The target was TsaE, a tRNA threonylcarbamoyladenosine biosynthesis protein from Sulfurihydrogenibium.

Target sequence: MGRIIIKNLEELDKLTKEIAKNLKGNEIILLEGDLGAGKTTFTKYLLKNLGVDEDVTSPTFTVMNQYESPNFDIYHIDMYRVNDIDISDLIGNGLIIIEWPKIEIRCDDCKVIKIKIEPLEDDSRIFEINQ

Starting nanobody, numbered sequentially along the chain: EVQLQASGGGLVQAGGSLRLSCAASRSADNILEMGWYRQAPGKQRELVASISLLGITTYPDSVKGRFAISRDNAENTVYLQMNSLKPEDTAVYYCNTEIVSSEEFWGQGTQVTVSS

The predicted pose of the binder on its target:
Amino acid sequence: MGRIIIKNLEELDKLTKEIAKNLKGNEIILLEGDLGAGKTTFTKYLLKNLGVDEDVTSPTFTVMNQYESPNFDIYHIDMYRVNDIDISDLIGNGLIIIEWPKIEIRCDDCKVIKIKIEPLEDDSRIFEINQ
Amino acid sequence: EVQLQASGGGLVQAGGSLRLSCAASRSADNILEMGWYRQAPGKQRELVASISLLGITTYPDSVKGRFAISRDNAENTVYLQMNSLKPEDTAVYYCNTEIVSSEEFWGQGTQVTVSS
């Protein structure tokens, strides 16, 4: 478990650059955290550092937004308003980022990365990163 | 401020094995990357192994297949398993970390000597 305390947006940029360097386009990122914890902001920075050139918006109402980076497709999913989603065709065919995960995911040939974001009293965020 | 304590070096015959460890201080949250470097007399320090926060490892060709890096994030400790050691692996081995603020920290080094 990696425990990272992010004090400002420059450090968020550094963290997301580090994560971006290590993604191959077959991972599933599960983002946990209460409303306002920073899940969508984290995703905006990560996608920027993956080379996405368009505005990244919350998929709370669309359930899924799709983006293209130079190296692979990206699927940004928000399960706040739904209890299930079929992603079987997406697994292994791009980076999948799920806010408010409500499904159990197992895959033999892909990596699942769990990231929990908790706010601290001073506007910092704690990121707990598990594989 | 991260303090690094390296241990596990020593004298070993060619073909043998050693395991190095490097513990980071308890205040070492925010570690992004950890690694091992080595420096032989008269040579520049060179990367031996690194491991990212997500567990991605990197090795130069000179040690690939013989050395394995691992990290224990709960203990803030990085390990280097060195197998099939050769006399040219003789060096001082240093551990290092990079944290989210982009600062780097280095341990004091541990001597590895491989006799023929």

All structures and binding effects here were computed, not measured, and are presumably reasonable guesses.

## Step 1: S52T and I56R

In the binder's CDR2, S52 grazed target E18 and N22, and I56 packed against N22. With these substitutions, the predicted hold on the target tightened. T52 hydrogen-bonded to N22 and R56 to the K21 backbone, suggesting that polar groups suited this edge of the helix. Both were carried forward.

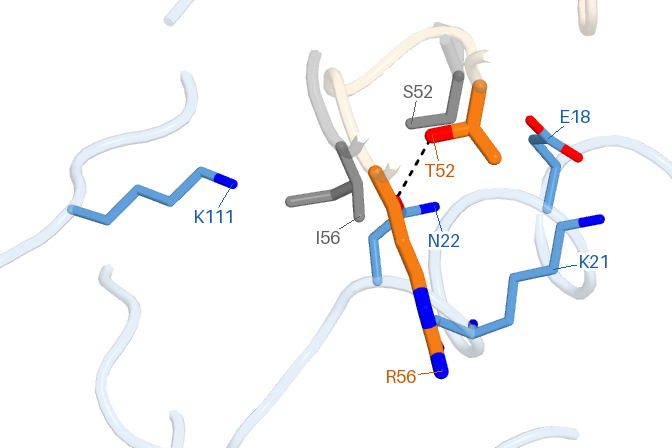
S52T and I56R near target E18, K21 and N22, with old side chains gray, new ones orange and target residues blue. These views use one predicted model apiece and draw its polar contacts as dashes; the text goes by what most predictions agree on, which may be fewer bonds.

## Step 2: L53I and S102A

Binder L53 packed on target I4 and made a backbone hydrogen bond to E18, while S102 in CDR3 hydrogen-bonded to target K14. The outcome was a loss of predicted binding. I53 touched G2 and I4, but both hydrogen bonds disappeared, so either substitution could have been responsible.

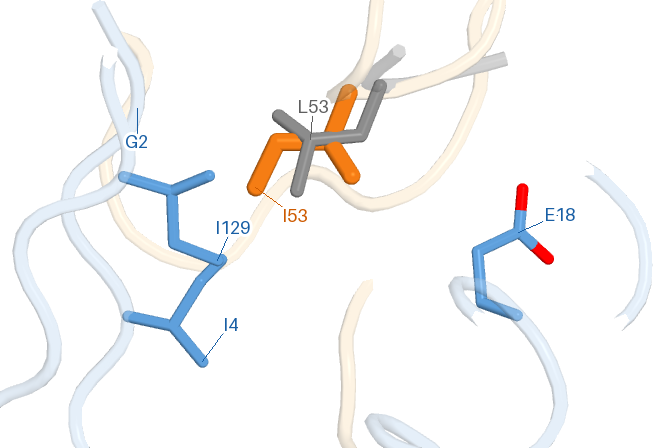
L53I near target G2, I4 and E18.

## Step 3: A28N and N30S

In CDR1, A28 had no steady contact, while N30 hydrogen-bonded to the backbone of target R3 and I5. The variant was predicted to bind more weakly than the baseline. N28 also found no partner, and S30 only brushed R3 and I4, perhaps too short to secure the strand.

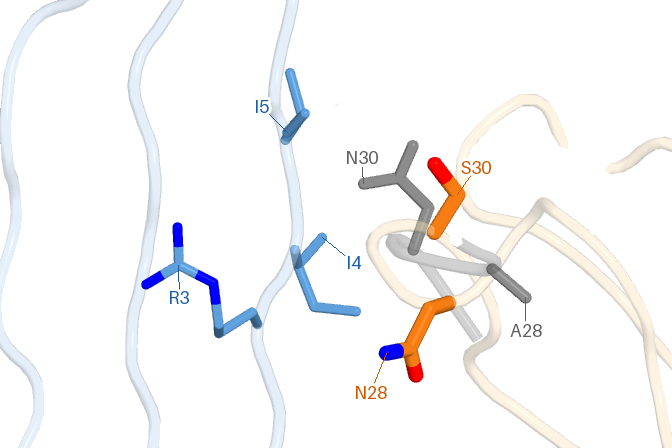
A28N and N30S near target R3, I4 and I5.

## Step 4: L32R and R56Y

Binder L32 in CDR1 lay against target K14 and E18, and R56 bonded to the K21 backbone. With this pair, the predicted hold loosened sharply. No reliable pose emerged. Arginine beside K14 may have been repelled, but its effect could not be separated from the tyrosine's.

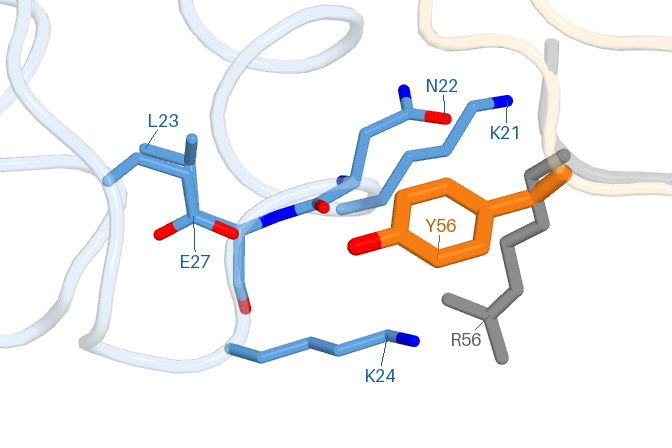
R56Y overlaid on the baseline pose, near target K21, N22 and L23.

## Step 5: L32F

Binder L32, resting on target K14 and E18, was replaced alone. The outcome was a gain in predicted binding. F32 kept those contacts and reached I4, its larger ring probably filling nonpolar space between strand and helix. Nearby, binder N30 lost its hydrogen bonds to the strand while D29 gained one to the I5 backbone, and T52 engaged target E18. This became the baseline.

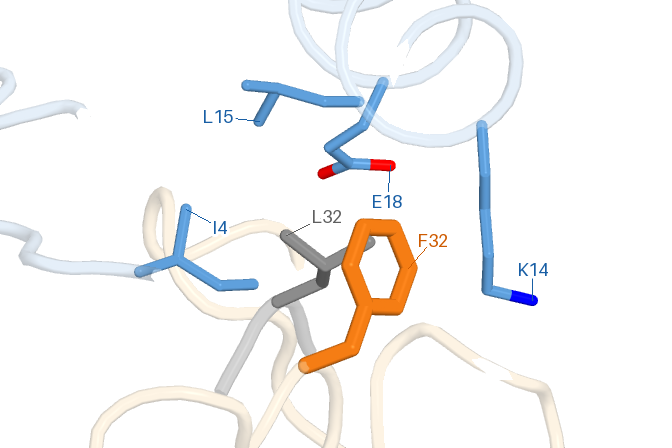
L32F among target I4, K14, L15 and E18.

## Step 6: D29S and F32Y

Binder D29 paired with the backbone of target I5, and F32 touched I4, K14 and E18. The variant was a weaker predicted binder than the baseline. S29 preserved the pairing, while Y32 hydrogen-bonded to E18 but left I4. The hydroxyl may have drawn the ring off its nonpolar contact, though D29S could also have contributed.

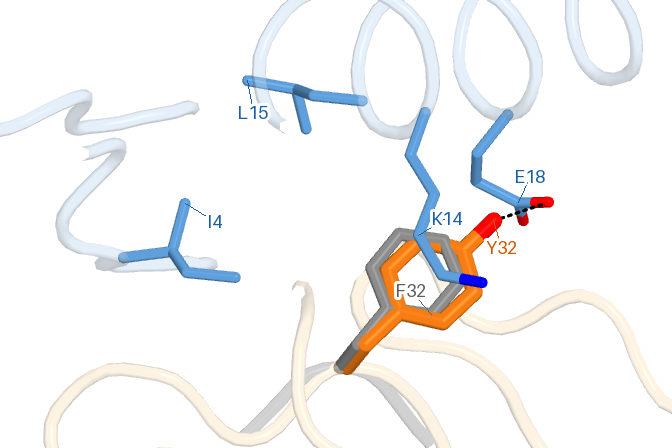
F32Y among target I4, K14, L15 and E18.

## Step 7: F32D

Aspartate replaced the binder's ring against target I4, K14 and E18. With F32D, the modelled hold became much looser. The binder had no dependable pose, probably because a short, charged side chain gave up the packing and faced acidic E18.

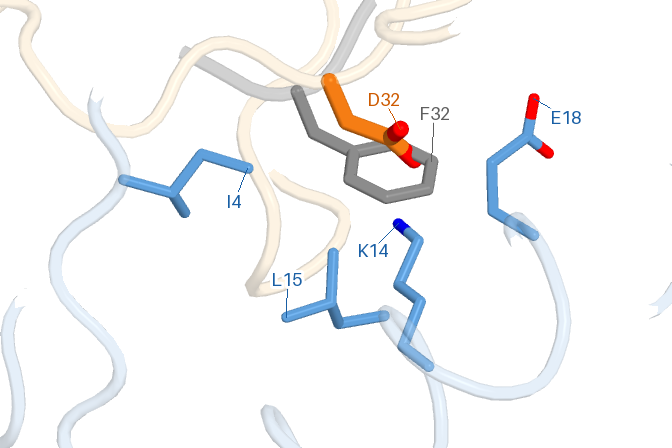
F32D with target I4, K14, L15 and E18.

## Step 8: D29E and L54Y

Binder D29 lay along target I5, and L54 in CDR2 packed on E18, I19 and I129. The outcome was a large loss of predicted binding. E29 lost the backbone pairing, Y54 exchanged E18 for N22 and Q131, and binder F32 left target I4. Either substitution may have shifted the loops.

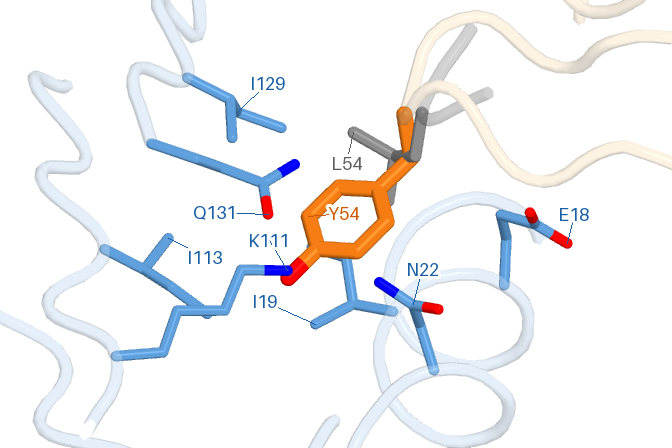
L54Y near target E18, I19, N22, I129 and Q131.

## Step 9: E33K

Binder E33 in CDR1 had no steady contact in the baseline. The E33K variant was about the same in predicted binding and was not kept. K33 likewise touched nothing consistently, which probably explained why reversing the charge mattered little, although binder L53 lost its packing on target I4.

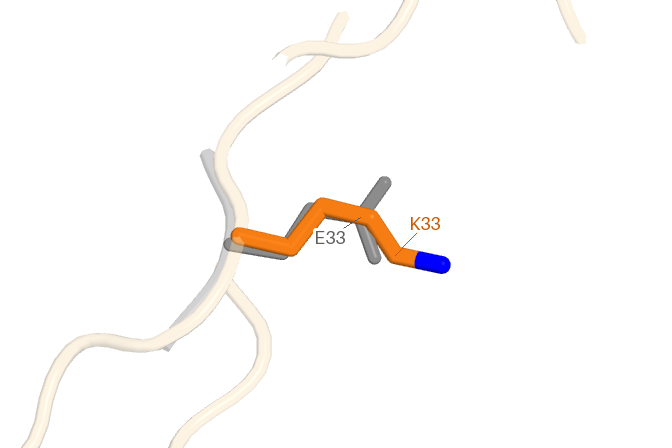
E33K, with no target residue close enough to draw.

## Step 10: L54Q and R56Y

Binder L54 touched target E18, I19 and I129, while R56 now formed a salt bridge with E18 and lay against K21. With these substitutions, the predicted hold weakened greatly. The pose was uncertain. Lost nonpolar packing and the lost salt bridge were both plausible causes.

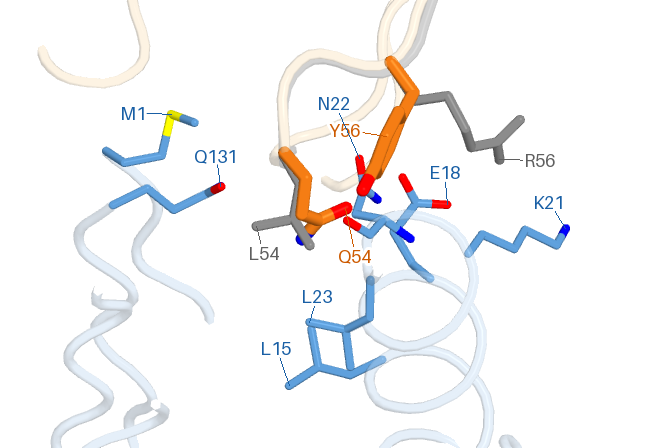
L54Q and R56Y overlaid on the baseline pose, near target E18, K21 and N22.

## Step 11: F32I and L54N

Binder F32 and L54 both touched target E18, with F32 also on I4 and K14, and L54 on I19 and I129. The outcome was a steep fall in predicted binding. No trustworthy pose remained, perhaps because one hydrophobic anchor shrank while the other turned polar.

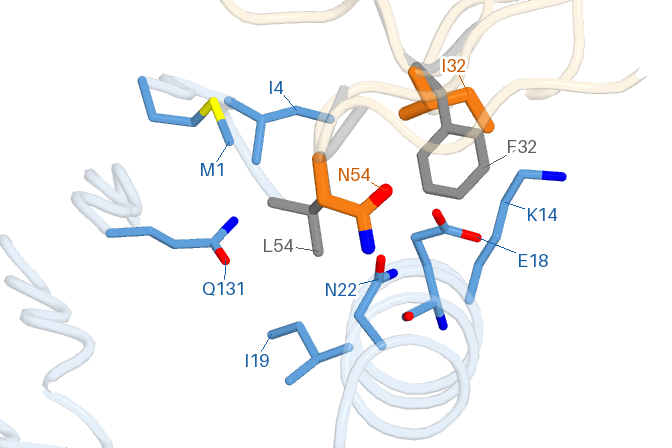
F32I and L54N overlaid on the baseline pose, near target I4, K14, E18 and I19.

## Step 12: D29L and N30R

Binder D29 paired with target I5, while N30 only skimmed I4 and I5. The variant was predicted to bind more strongly than the baseline. L29 retained the pairing and added packing on R3. R30 hydrogen-bonded to the I5 backbone, packed on I5 and K7, and formed a salt bridge with E11. The added contacts apparently outweighed the nearby positive charge of K7. The pair was carried forward, their separate contributions unknown.

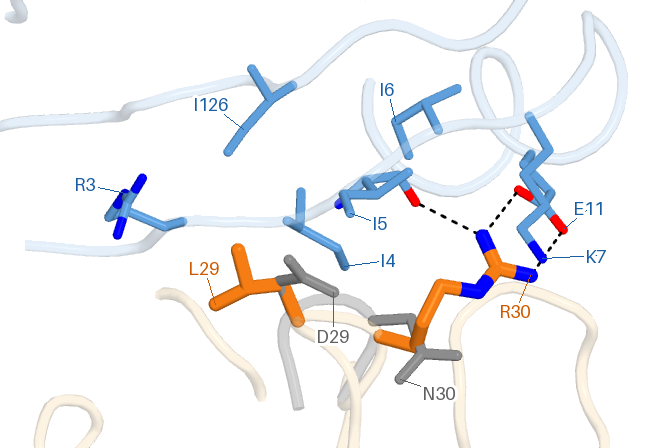
D29L and N30R near target R3, I5, K7 and E11.

## Step 13: R56D

Binder R56 formed a salt bridge with target E18 while lying against positively charged K21. With R56D, the predicted hold loosened. D56 made a salt bridge with K21 and a hydrogen bond to N22, but sat near the like charge of E18. Pairing with E18 appeared to be the more useful arrangement.

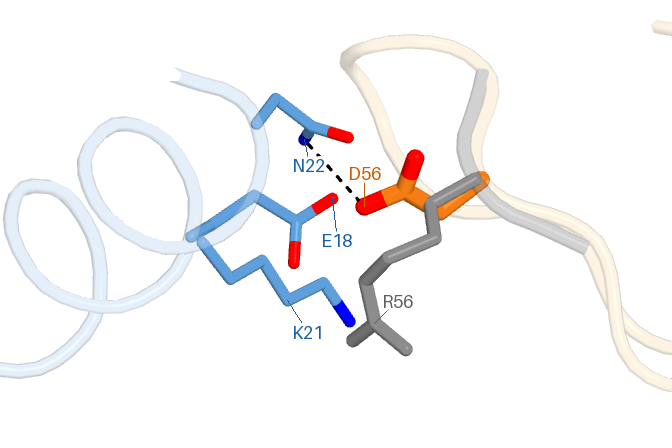
R56D beside target E18, K21 and N22.

## Step 14: R30I and T52S

Binder R30 engaged target I5, K7 and E11, and T52 packed on and hydrogen-bonded to E18. The outcome was a large drop in predicted binding. S52 kept the hydrogen bond without the packing, I30 merely grazed I4, and binder V100 lost contact with target I6 and K14. Losing the arginine's reach was a likely cause, though it was not isolated.

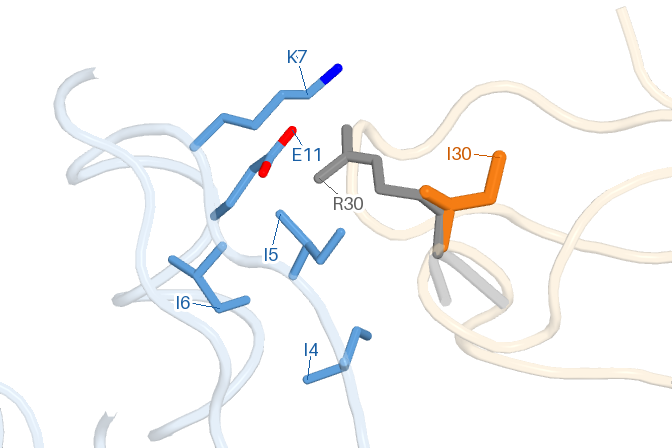
R30I near target I4, I5, K7 and E11.

## Step 15: F32L and R56S

Binder F32 packed on target I4, K14 and E18, and R56 touched E18 and K21. This variant was a weaker predicted binder than the baseline. L32 touched the same residues as the ring, while S56 only hydrogen-bonded to N22. A poorer fill at 32 and the missing salt bridge could each have mattered.

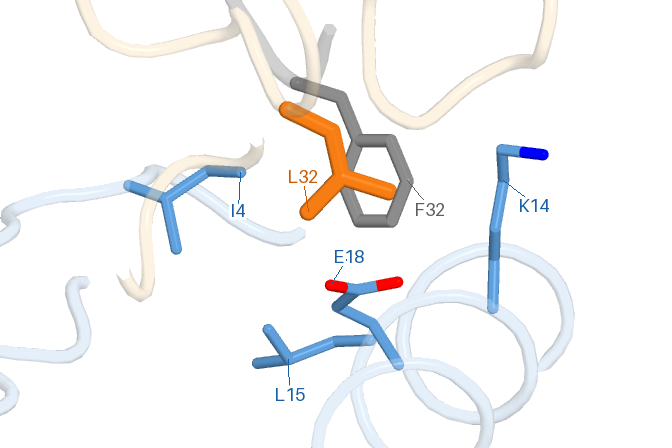
F32L among target I4, K14, L15 and E18.

## Step 16: L53Q

Binder L53 rested on G2 and I4 of the target's first strand. With L53Q, the predicted hold slackened severely. The binder could not be placed reliably, suggesting that a polar amide was a poor substitute on this nonpolar patch.

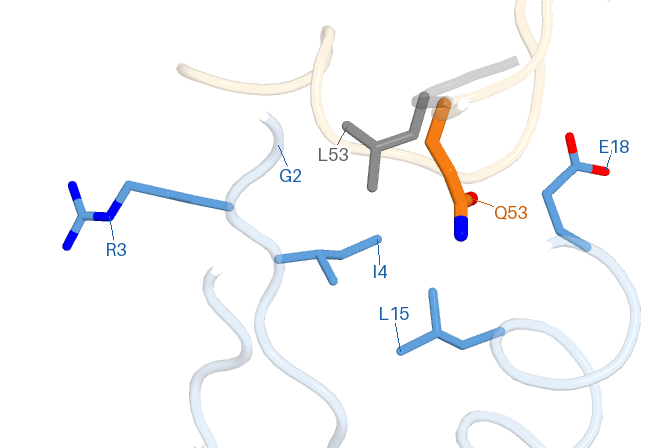
L53Q overlaid on the baseline pose, near target G2, R3 and I4.

## Step 17: R30Y and L54K

Binder R30 spanned target I5, K7 and E11, and L54 covered E18, I19 and I129. The outcome was a major loss of predicted binding. No convincing pose was found. Tyrosine could not supply the salt bridge, and lysine brought charge toward the isoleucines, so either may have been costly.

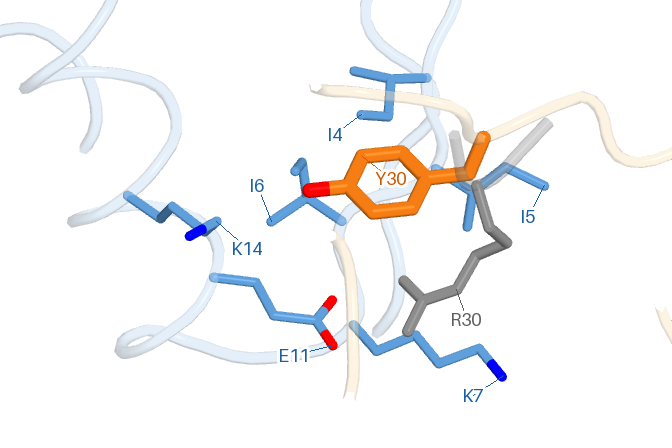
R30Y overlaid on the baseline pose, near target I5, K7 and E11.

## Step 18: R30H and S101D

Binder R30 formed its salt bridge with target E11, which S101 in CDR3 touched only lightly. The variant was predicted to bind far more weakly than the baseline. Its pose was unresolved. Shorter, mostly neutral histidine probably could not replace arginine, and D101 may have repelled E11.

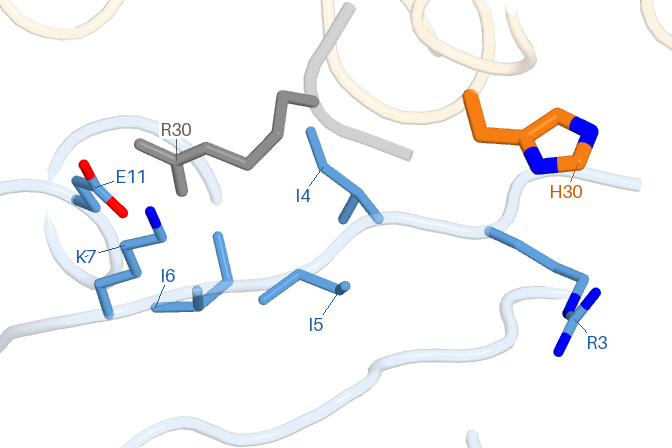
R30H overlaid on the baseline pose, near target I5, K7 and E11.

## The resulting design

The best design came from step 12 and carried D29L, N30R, L32F, S52T and I56R. Its predicted binding was far better than that of the starting design, and its interface was modelled with confidence.

Final sequence: EVQLQASGGGLVQAGGSLRLSCAASRSALRIFEMGWYRQAPGKQRELVASITLLGRTTYPDSVKGRFAISRDNAENTVYLQMNSLKPEDTAVYYCNTEIVSSEEFWGQGTQVTVSS

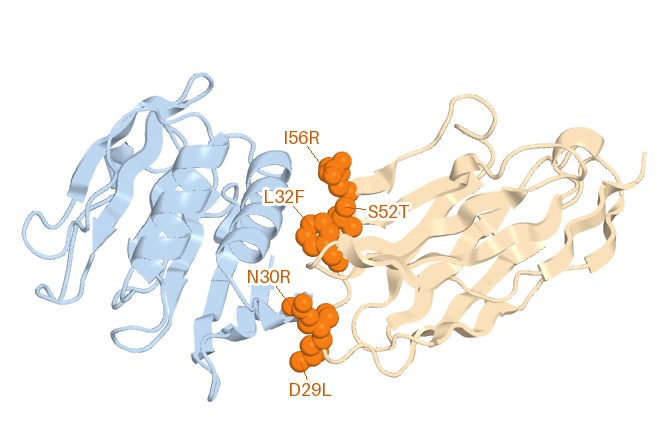
The final complex, with the target pale blue, the binder pale orange and side chains that differ from the start as orange spheres.

## What the predictions favored

The predictions favored hydrophobic binder residues across the target's first strand and adjoining helix. Phenylalanine at 32, against target I4, K14 and E18, was the only gain isolated to one substitution. Leucine suited 53, on target G2 and I4, and apparently 54, on E18, I19 and I129, although 54 was only ever changed alongside another position. Binder V100 on target I4, I6, E11 and K14, and the salt bridge from binder E98 to K14, were present but untested.

Around this core, the favored design used leucine at 29 to pack on target R3 and I5 while pairing with the backbone, and threonine at 52 to hydrogen-bond to E18. Arginines at 30 and 56 reached target E11 and E18, respectively, despite neighboring lysines.

The clearest things to avoid were aspartate at 32, glutamine at 53 and, less severely, aspartate at 56. Every variant that replaced binder L54 or R30 also had much weaker predicted binding, while reversing the charge at 33, which lacked a steady contact, offered no benefit.